# Mutating a minibinder against a molybdopterin synthase sulfur carrier subunit

A glycine ends the chain of the molybdopterin synthase sulfur carrier subunit, and in this protein family it holds the sulfur destined for the molybdenum cofactor. Our target is the Planctomycetaceae version, and a helical, 93-residue minibinder is modelled against this tail and the neighboring strands, loops and helix. All structures and binding outcomes here are computed, and none has been tested by experiment.

Target sequence: MNNTSTITIRLFATLREIVGQDQLTFLWHDGLTIAELKQTLLQTYPELEPQFKAIMMARNCSYCKEAQVLQPDDEIAFIPPVSGG

Starting binder: SLRKQELDVEAAIYLLERGKTPREREFARRIRELARLARRGVTERVIRRAERVLREMRRYRGDIEEGQAPFVIEALESYVRALRRRLRELLRQ

The predicted pose of the binder on its target:
Amino acid sequence: MNNTSTITIRLFATLREIVGQDQLTFLWHDGLTIAELKQTLLQTYPELEPQFKAIMMARNCSYCKEAQVLQPDDEIAFIPPVSGG
Amino acid sequence: SLRKQELDVEAAIYLLERGKTPREREFARRIRELARLARRGVTERVIRRAERVLREMRRYRGDIEEGQAPFVIEALESYVRALRRRLRELLRQ
């Protein structure tokens, strides 16, 4: 029986407003990185581009970098800088 | 409106409540409670509680994951400033 592996993406603050949802599901594949997730999201939501320049990224609630390789069922949070700063 | 600051605080709570230290998780609980109270009504008492949490987060910054500490502290700082603006507006009518 083949099970589909996924990544959960959590969107906060301005990102949630742009996307209209606080969570998305993304299909996982071997070698998937956060950089790929960002690029895929930008294809659908170009308005995210300015936000991604200074975005904080967390994998399973721990700070991580764009080159991070993902595992099945990882939760990735994209958190923009604090407003008004 | 407090909407932007409330969203940043939501992200801060998300990071803190899953934190590796008990202090991070305690901060999350306290911030969640003061945010709940503020939504029911912004008062000087609520603001002072928020300021107390902020002072403790600064004092015990070392208990917060290093990569996240600047964000969570700044989010609460911005929130406190917004609460003070809101109270000032409410008192002016």

Mutations are always in the binder. Each mutant is compared with the parent sequence, meaning the best design so far.

## D to P at position 8, K to A at 20, E to Q at 65, E to K at 74

D8 and E74 touch the target's V82, and K20 and E65 its S62. D8 and E65 also hydrogen-bond to the target backbone at S83 and Y63, respectively. Which way does predicted affinity move?

Downward, so the parent stays. Both hydrogen bonds vanish, and proline may strain the first helix, though no single mutation can be blamed.

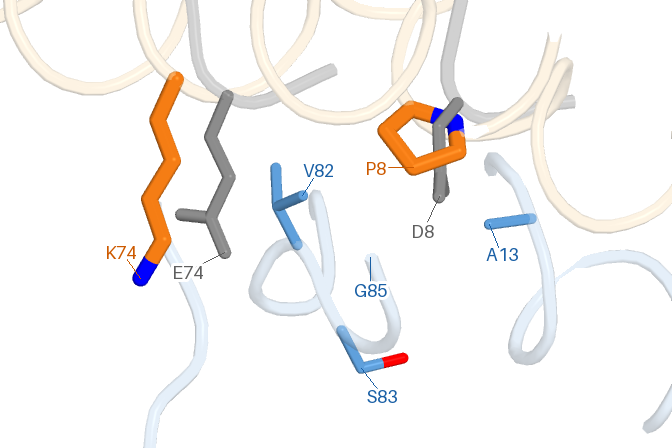
D to P at position 8 and E to K at 74 near target V82 and S83, with old side chains gray, new ones orange and the target blue. The close-ups each come from a single predicted structure, whose polar contacts are dashed; some don't hold up in repeat predictions, and the text doesn't count them.

## L to A at position 7, E to S at 10, E to I at 65, E to L at 74

L7 rests on the target's A13, E10 forms a salt bridge with its R16, and E65 and E74 meet its S62, Y63 and V82. Is predicted binding diminished?

Yes, greatly. The mutant cannot be placed reliably on the target, perhaps because nonpolar and charged contacts are removed together.

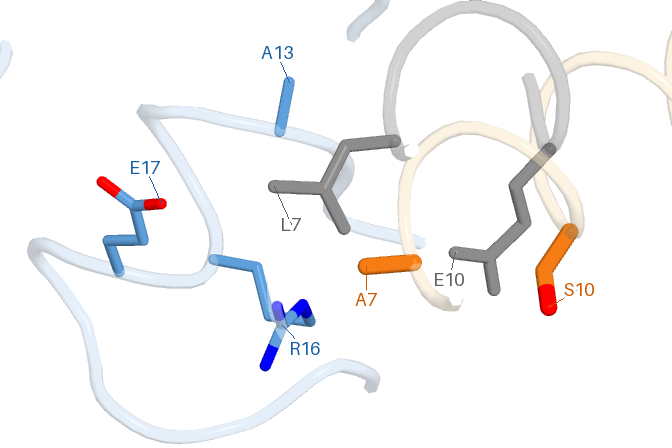
E to S at position 10 and L to A at 7, beside target A13, R16 and E17.

## L to A at position 15, E to D at 74

L15 lies against the target's I79, and E74 against its V82. How well is this mutant expected to bind?

Probably far less well, and its pose is uncertain. Both side chains shorten and may fall short of these hydrophobic partners.

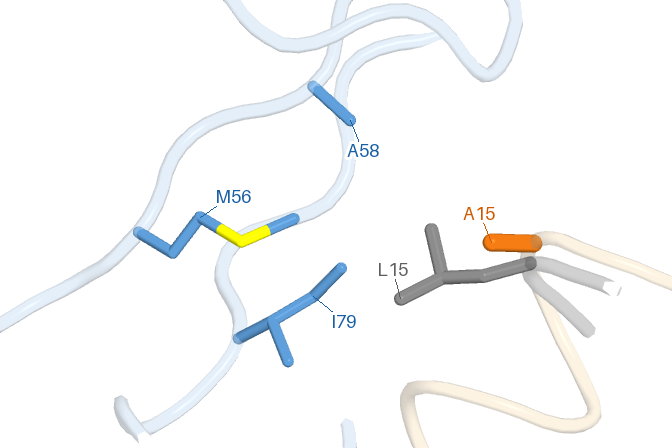
L to A at position 15, near target M56, A58 and I79.

## G to E at position 67, F to W at 71

In the fourth helix, G67 grazes the target's M56 and Y63, while F71 covers its M56, I79 and V82. How would these mutations change the modelled interaction?

They would strengthen it, and both are carried forward. W71 keeps the hydrophobic contacts and adds a hydrogen bond to the target's P80 backbone, which phenylalanine's ring cannot donate. E67 reaches the target's Y63, so either mutation may help.

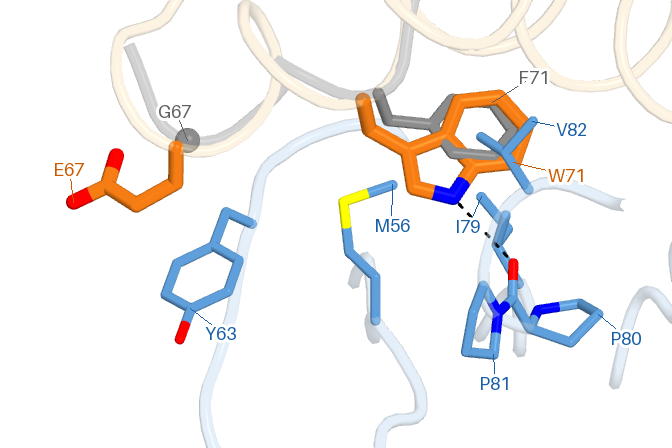
F to W at position 71 and G to E at 67, with target M56, Y63, I79, P80 and V82.

## E to W at position 65, Q to F at 68

E65, in a loop, hydrogen-bonds to the target backbone at Y63, and Q68 does so at C61. True or false: these mutations strengthen predicted binding.

True, and this becomes the parent sequence. W65 finds no lasting partner, but F68 settles against the target's M56, A58 and Y63. Covering that nonpolar patch plausibly outweighs the lost hydrogen bonds, although the mutations are not tested separately.

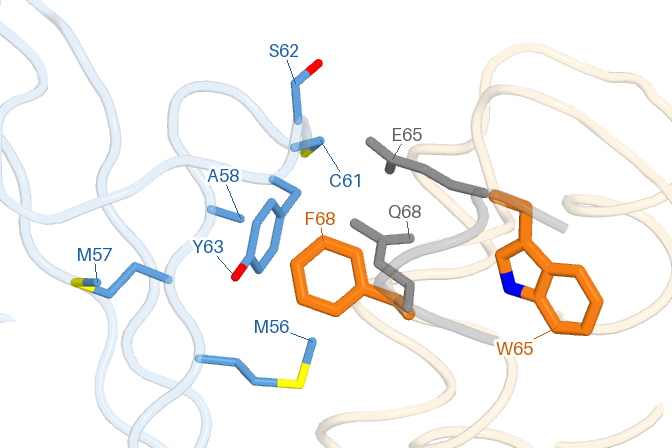
Q to F at position 68 and E to W at 65, with target M56, A58, C61 and Y63.

## R to K at position 32, F to I at 68

R32, in the second helix, has no steady target contact; F68 covers the target's M56, A58 and Y63. Where does computed affinity go?

Sharply downward. Neither new residue holds a target contact. The likelier cause is I68, which is hydrophobic but lacks the ring's reach and flat face.

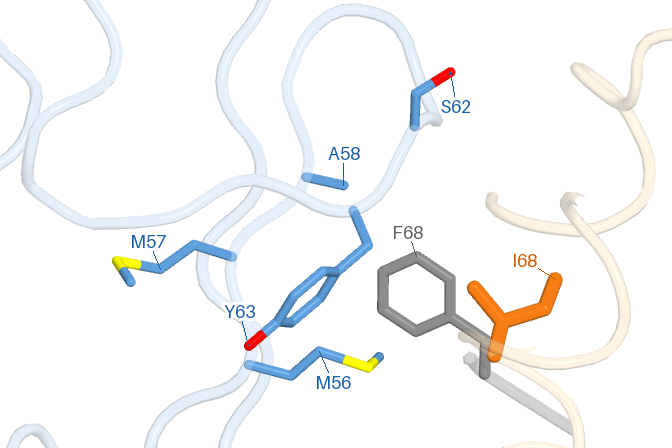
F to I at position 68, near target M56, A58 and Y63.

## K to Q at position 4, L to S at 7, F to M at 68, E to W at 74

K4 touches the target's S83, L7 its A13, F68 its M56 patch and E74 its V82. Is modelled binding reduced?

Yes, severely, with no dependable pose. Losing both the leucine and the aromatic ring could explain this, but four mutations obscure the cause.

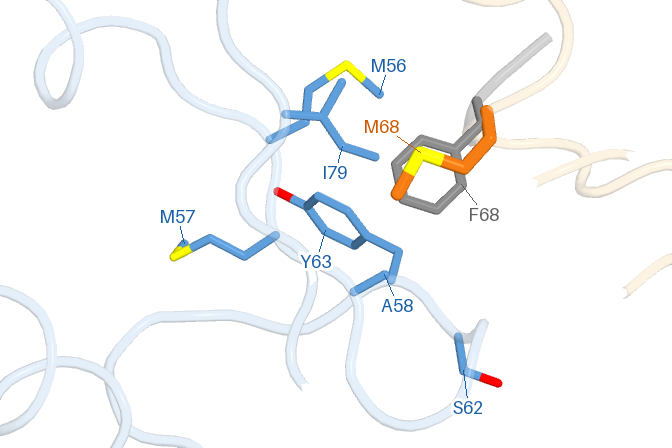
F to M at position 68, near target M56, A58, Y63 and I79.

## R to K at position 3, D to L at 8

R3 forms a salt bridge with the target's E17; D8 touches its V82 and hydrogen-bonds to its S83. How well should this mutant bind in the model?

Probably about as well as before, and the parent stays. K3 loses the bridge, while L8 leans on the target's A13 and V82. Nonpolar packing may compensate for the lost polar bonds.

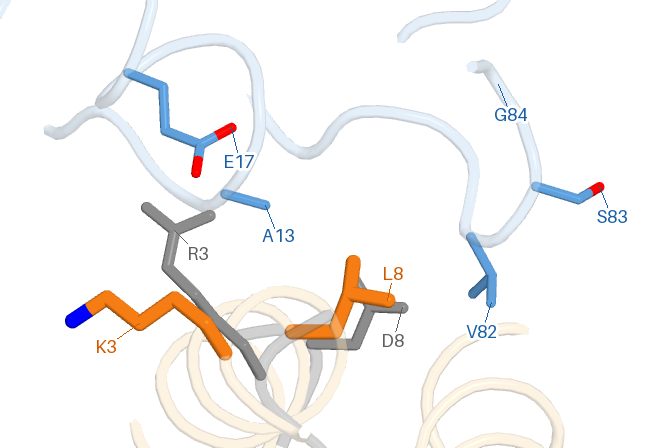
D to L at position 8 and R to K at 3, with target A13, E17, V82 and S83.

## Y to M at position 14, E to L at 74

Y14 nestles among the target's R10, F12 and A77 and hydrogen-bonds to its E75; the binder's E74 touches target V82. How would these mutations alter the predicted interaction?

They would weaken it greatly, leaving the pose unresolved. Methionine offers neither ring nor hydroxyl, though L74 may also contribute.

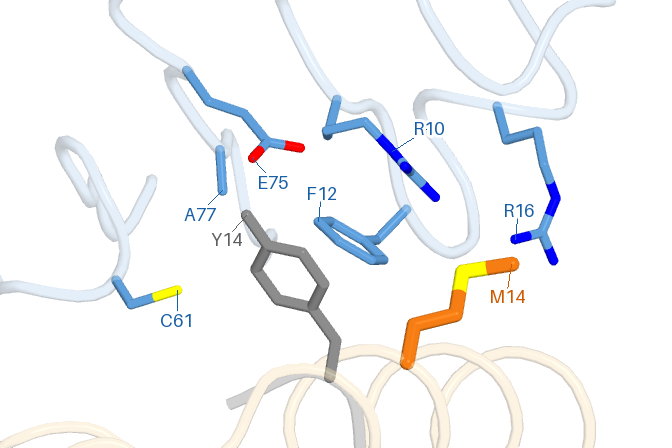
Y to M at position 14, with target R10, F12, E75 and A77.

## Y to N at position 14

The same tyrosine, seated by the target's F12 and E75, now changes alone. True or false: asparagine strengthens predicted binding.

False; it becomes much weaker, and no convincing pose emerges. Asparagine can hydrogen-bond, but is presumably too short and polar to fill the tyrosine's place.

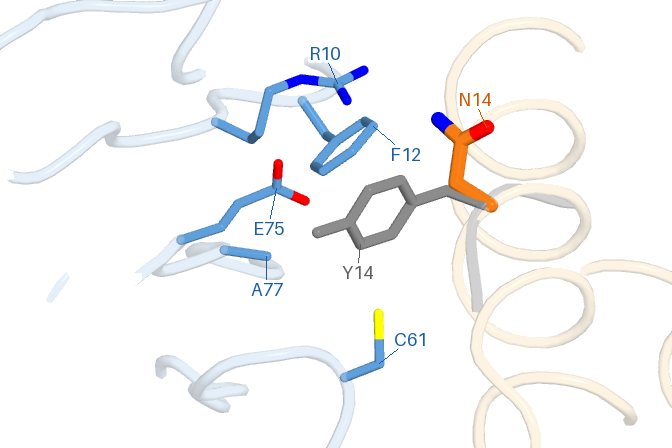
Y to N at position 14, laid onto the parent's pose, with target R10, F12, E75 and A77.

## E to A at position 10, Y to F at 14, E to G at 67, A to G at 75

E10 pairs with the target's R16, Y14 bonds to its E75, E67 touches its Y63 and A75 brushes its V82. Which direction does predicted affinity take?

Steeply downward, without a trustworthy pose. The ring survives, but the hydroxyl and salt bridge go, and glycines may loosen the fourth helix. Their separate effects are unknown.

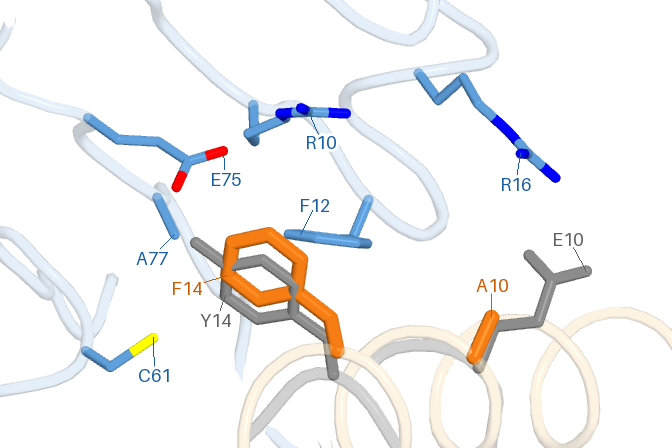
Y to F at position 14 and E to A at 10, with target F12, R16 and E75.

## E to R at position 10

E10, in the first helix, forms a salt bridge with the target's R16. Is computed binding diminished?

Yes, markedly. The new arginine sits close to the target's R16, so attraction apparently gives way to repulsion.

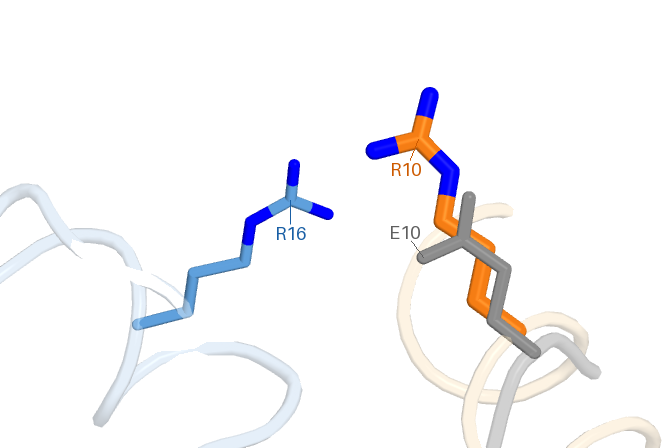
E to R at position 10, beside target R16.

## S to V at position 78

S78, in the fourth helix, only skims the target's terminal G84 and G85. How well is this mutant predicted to bind?

Probably better than before, and the mutation is kept. V78 meets the target's V82, likely extending the hydrophobic cover around it.

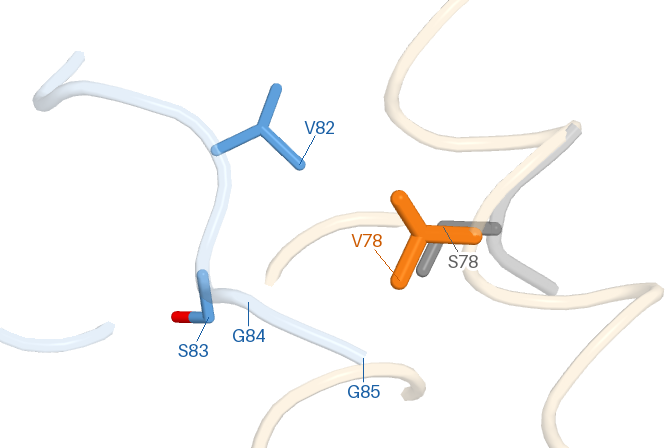
S to V at position 78, with target V82, G84 and G85.

## R to H at position 3, V to I at 80

R3 pairs with the target's E17 but also lies near its like-charged R16; V80 makes no steady target contact. How would these mutations affect the modelled interaction?

They likely wouldn't change it, so neither is kept. H3 hydrogen-bonds to the target's E17, perhaps trading some attraction for less repulsion. I80 gains no partner.

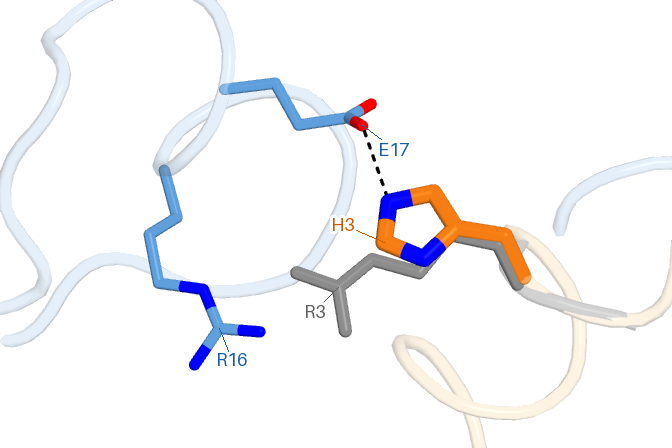
R to H at position 3, with target R16 and E17.

## D to E at position 8, F to D at 68

D8 engages the target's V82 and S83, and F68 its M56, A58 and Y63. True or false: these mutations improve predicted binding.

False; it weakens greatly, and the pose is unreliable. A carboxylate facing a nonpolar patch makes D68 the main suspect, though E8 is not cleared.

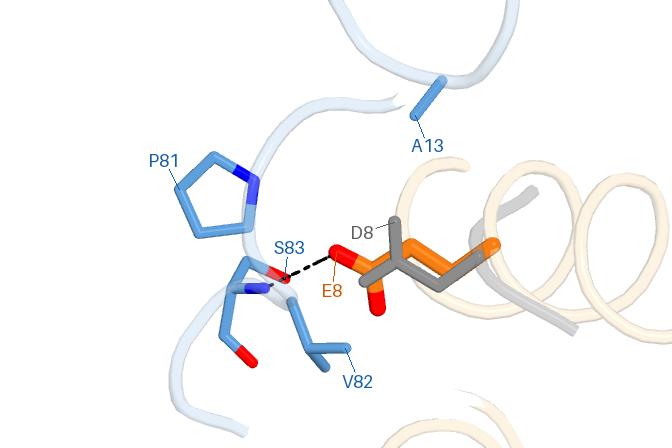
D to E at position 8, with target A13, V82 and S83.

## R to H at position 3, K to R at 4, E to P at 66, L to M at 76

R3 sits by the target's R16 and E17, and K4 grazes its S83. E66 and L76 have no steady target contacts. Which way does predicted affinity shift?

Upward, and all four are kept. H3 hydrogen-bonds to the target's E17, while R4, P66 and M76 add no firm contacts. Elsewhere, W65 now touches the target's A58 and S62, and F68 its I79. Proline may stiffen the start of the fourth helix, but the cause remains uncertain.

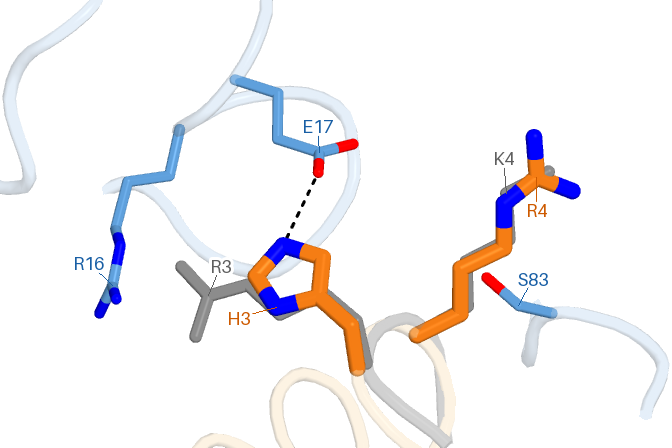
R to H at position 3 and K to R at 4, with target R16, E17 and S83.

## The resulting design and what the target favors

This last mutant is the best overall, with a confidently modelled interface and predicted binding far better than the starting binder's.

Final binder: SLHRQELDVEAAIYLLERGKTPREREFARRIRELARLARRGVTERVIRRAERVLREMRRYRGDIWPEFAPWVIEAMEVYVRALRRRLRELLRQ

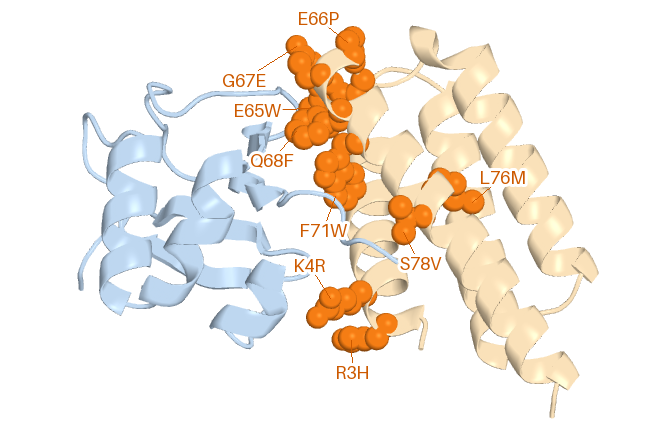
The final complex, with the target pale blue, the binder pale orange and side chains that differ from the start as orange spheres.

On the binder's first helix, the predictions favor tyrosine at position 14, against the target's F12 and E75, and glutamate at 10, opposite its R16. Single mutations support both. L7 and L15 add nonpolar contacts, though neither is tested alone, and positions 3 and 8 tolerate some variation.

On the fourth helix, they favor aromatic rings at 68 and 71 over the target's M56, A58, Y63 and I79, with tryptophan at 71 also bonding to the target's P80 backbone. Valine at 78 helps cover the target's V82. Every mutant that alters E74 fares worse, but always alongside other mutations.

The predictions argue against a positive charge at position 10, a smaller side chain at 14, and giving up the ring at 68.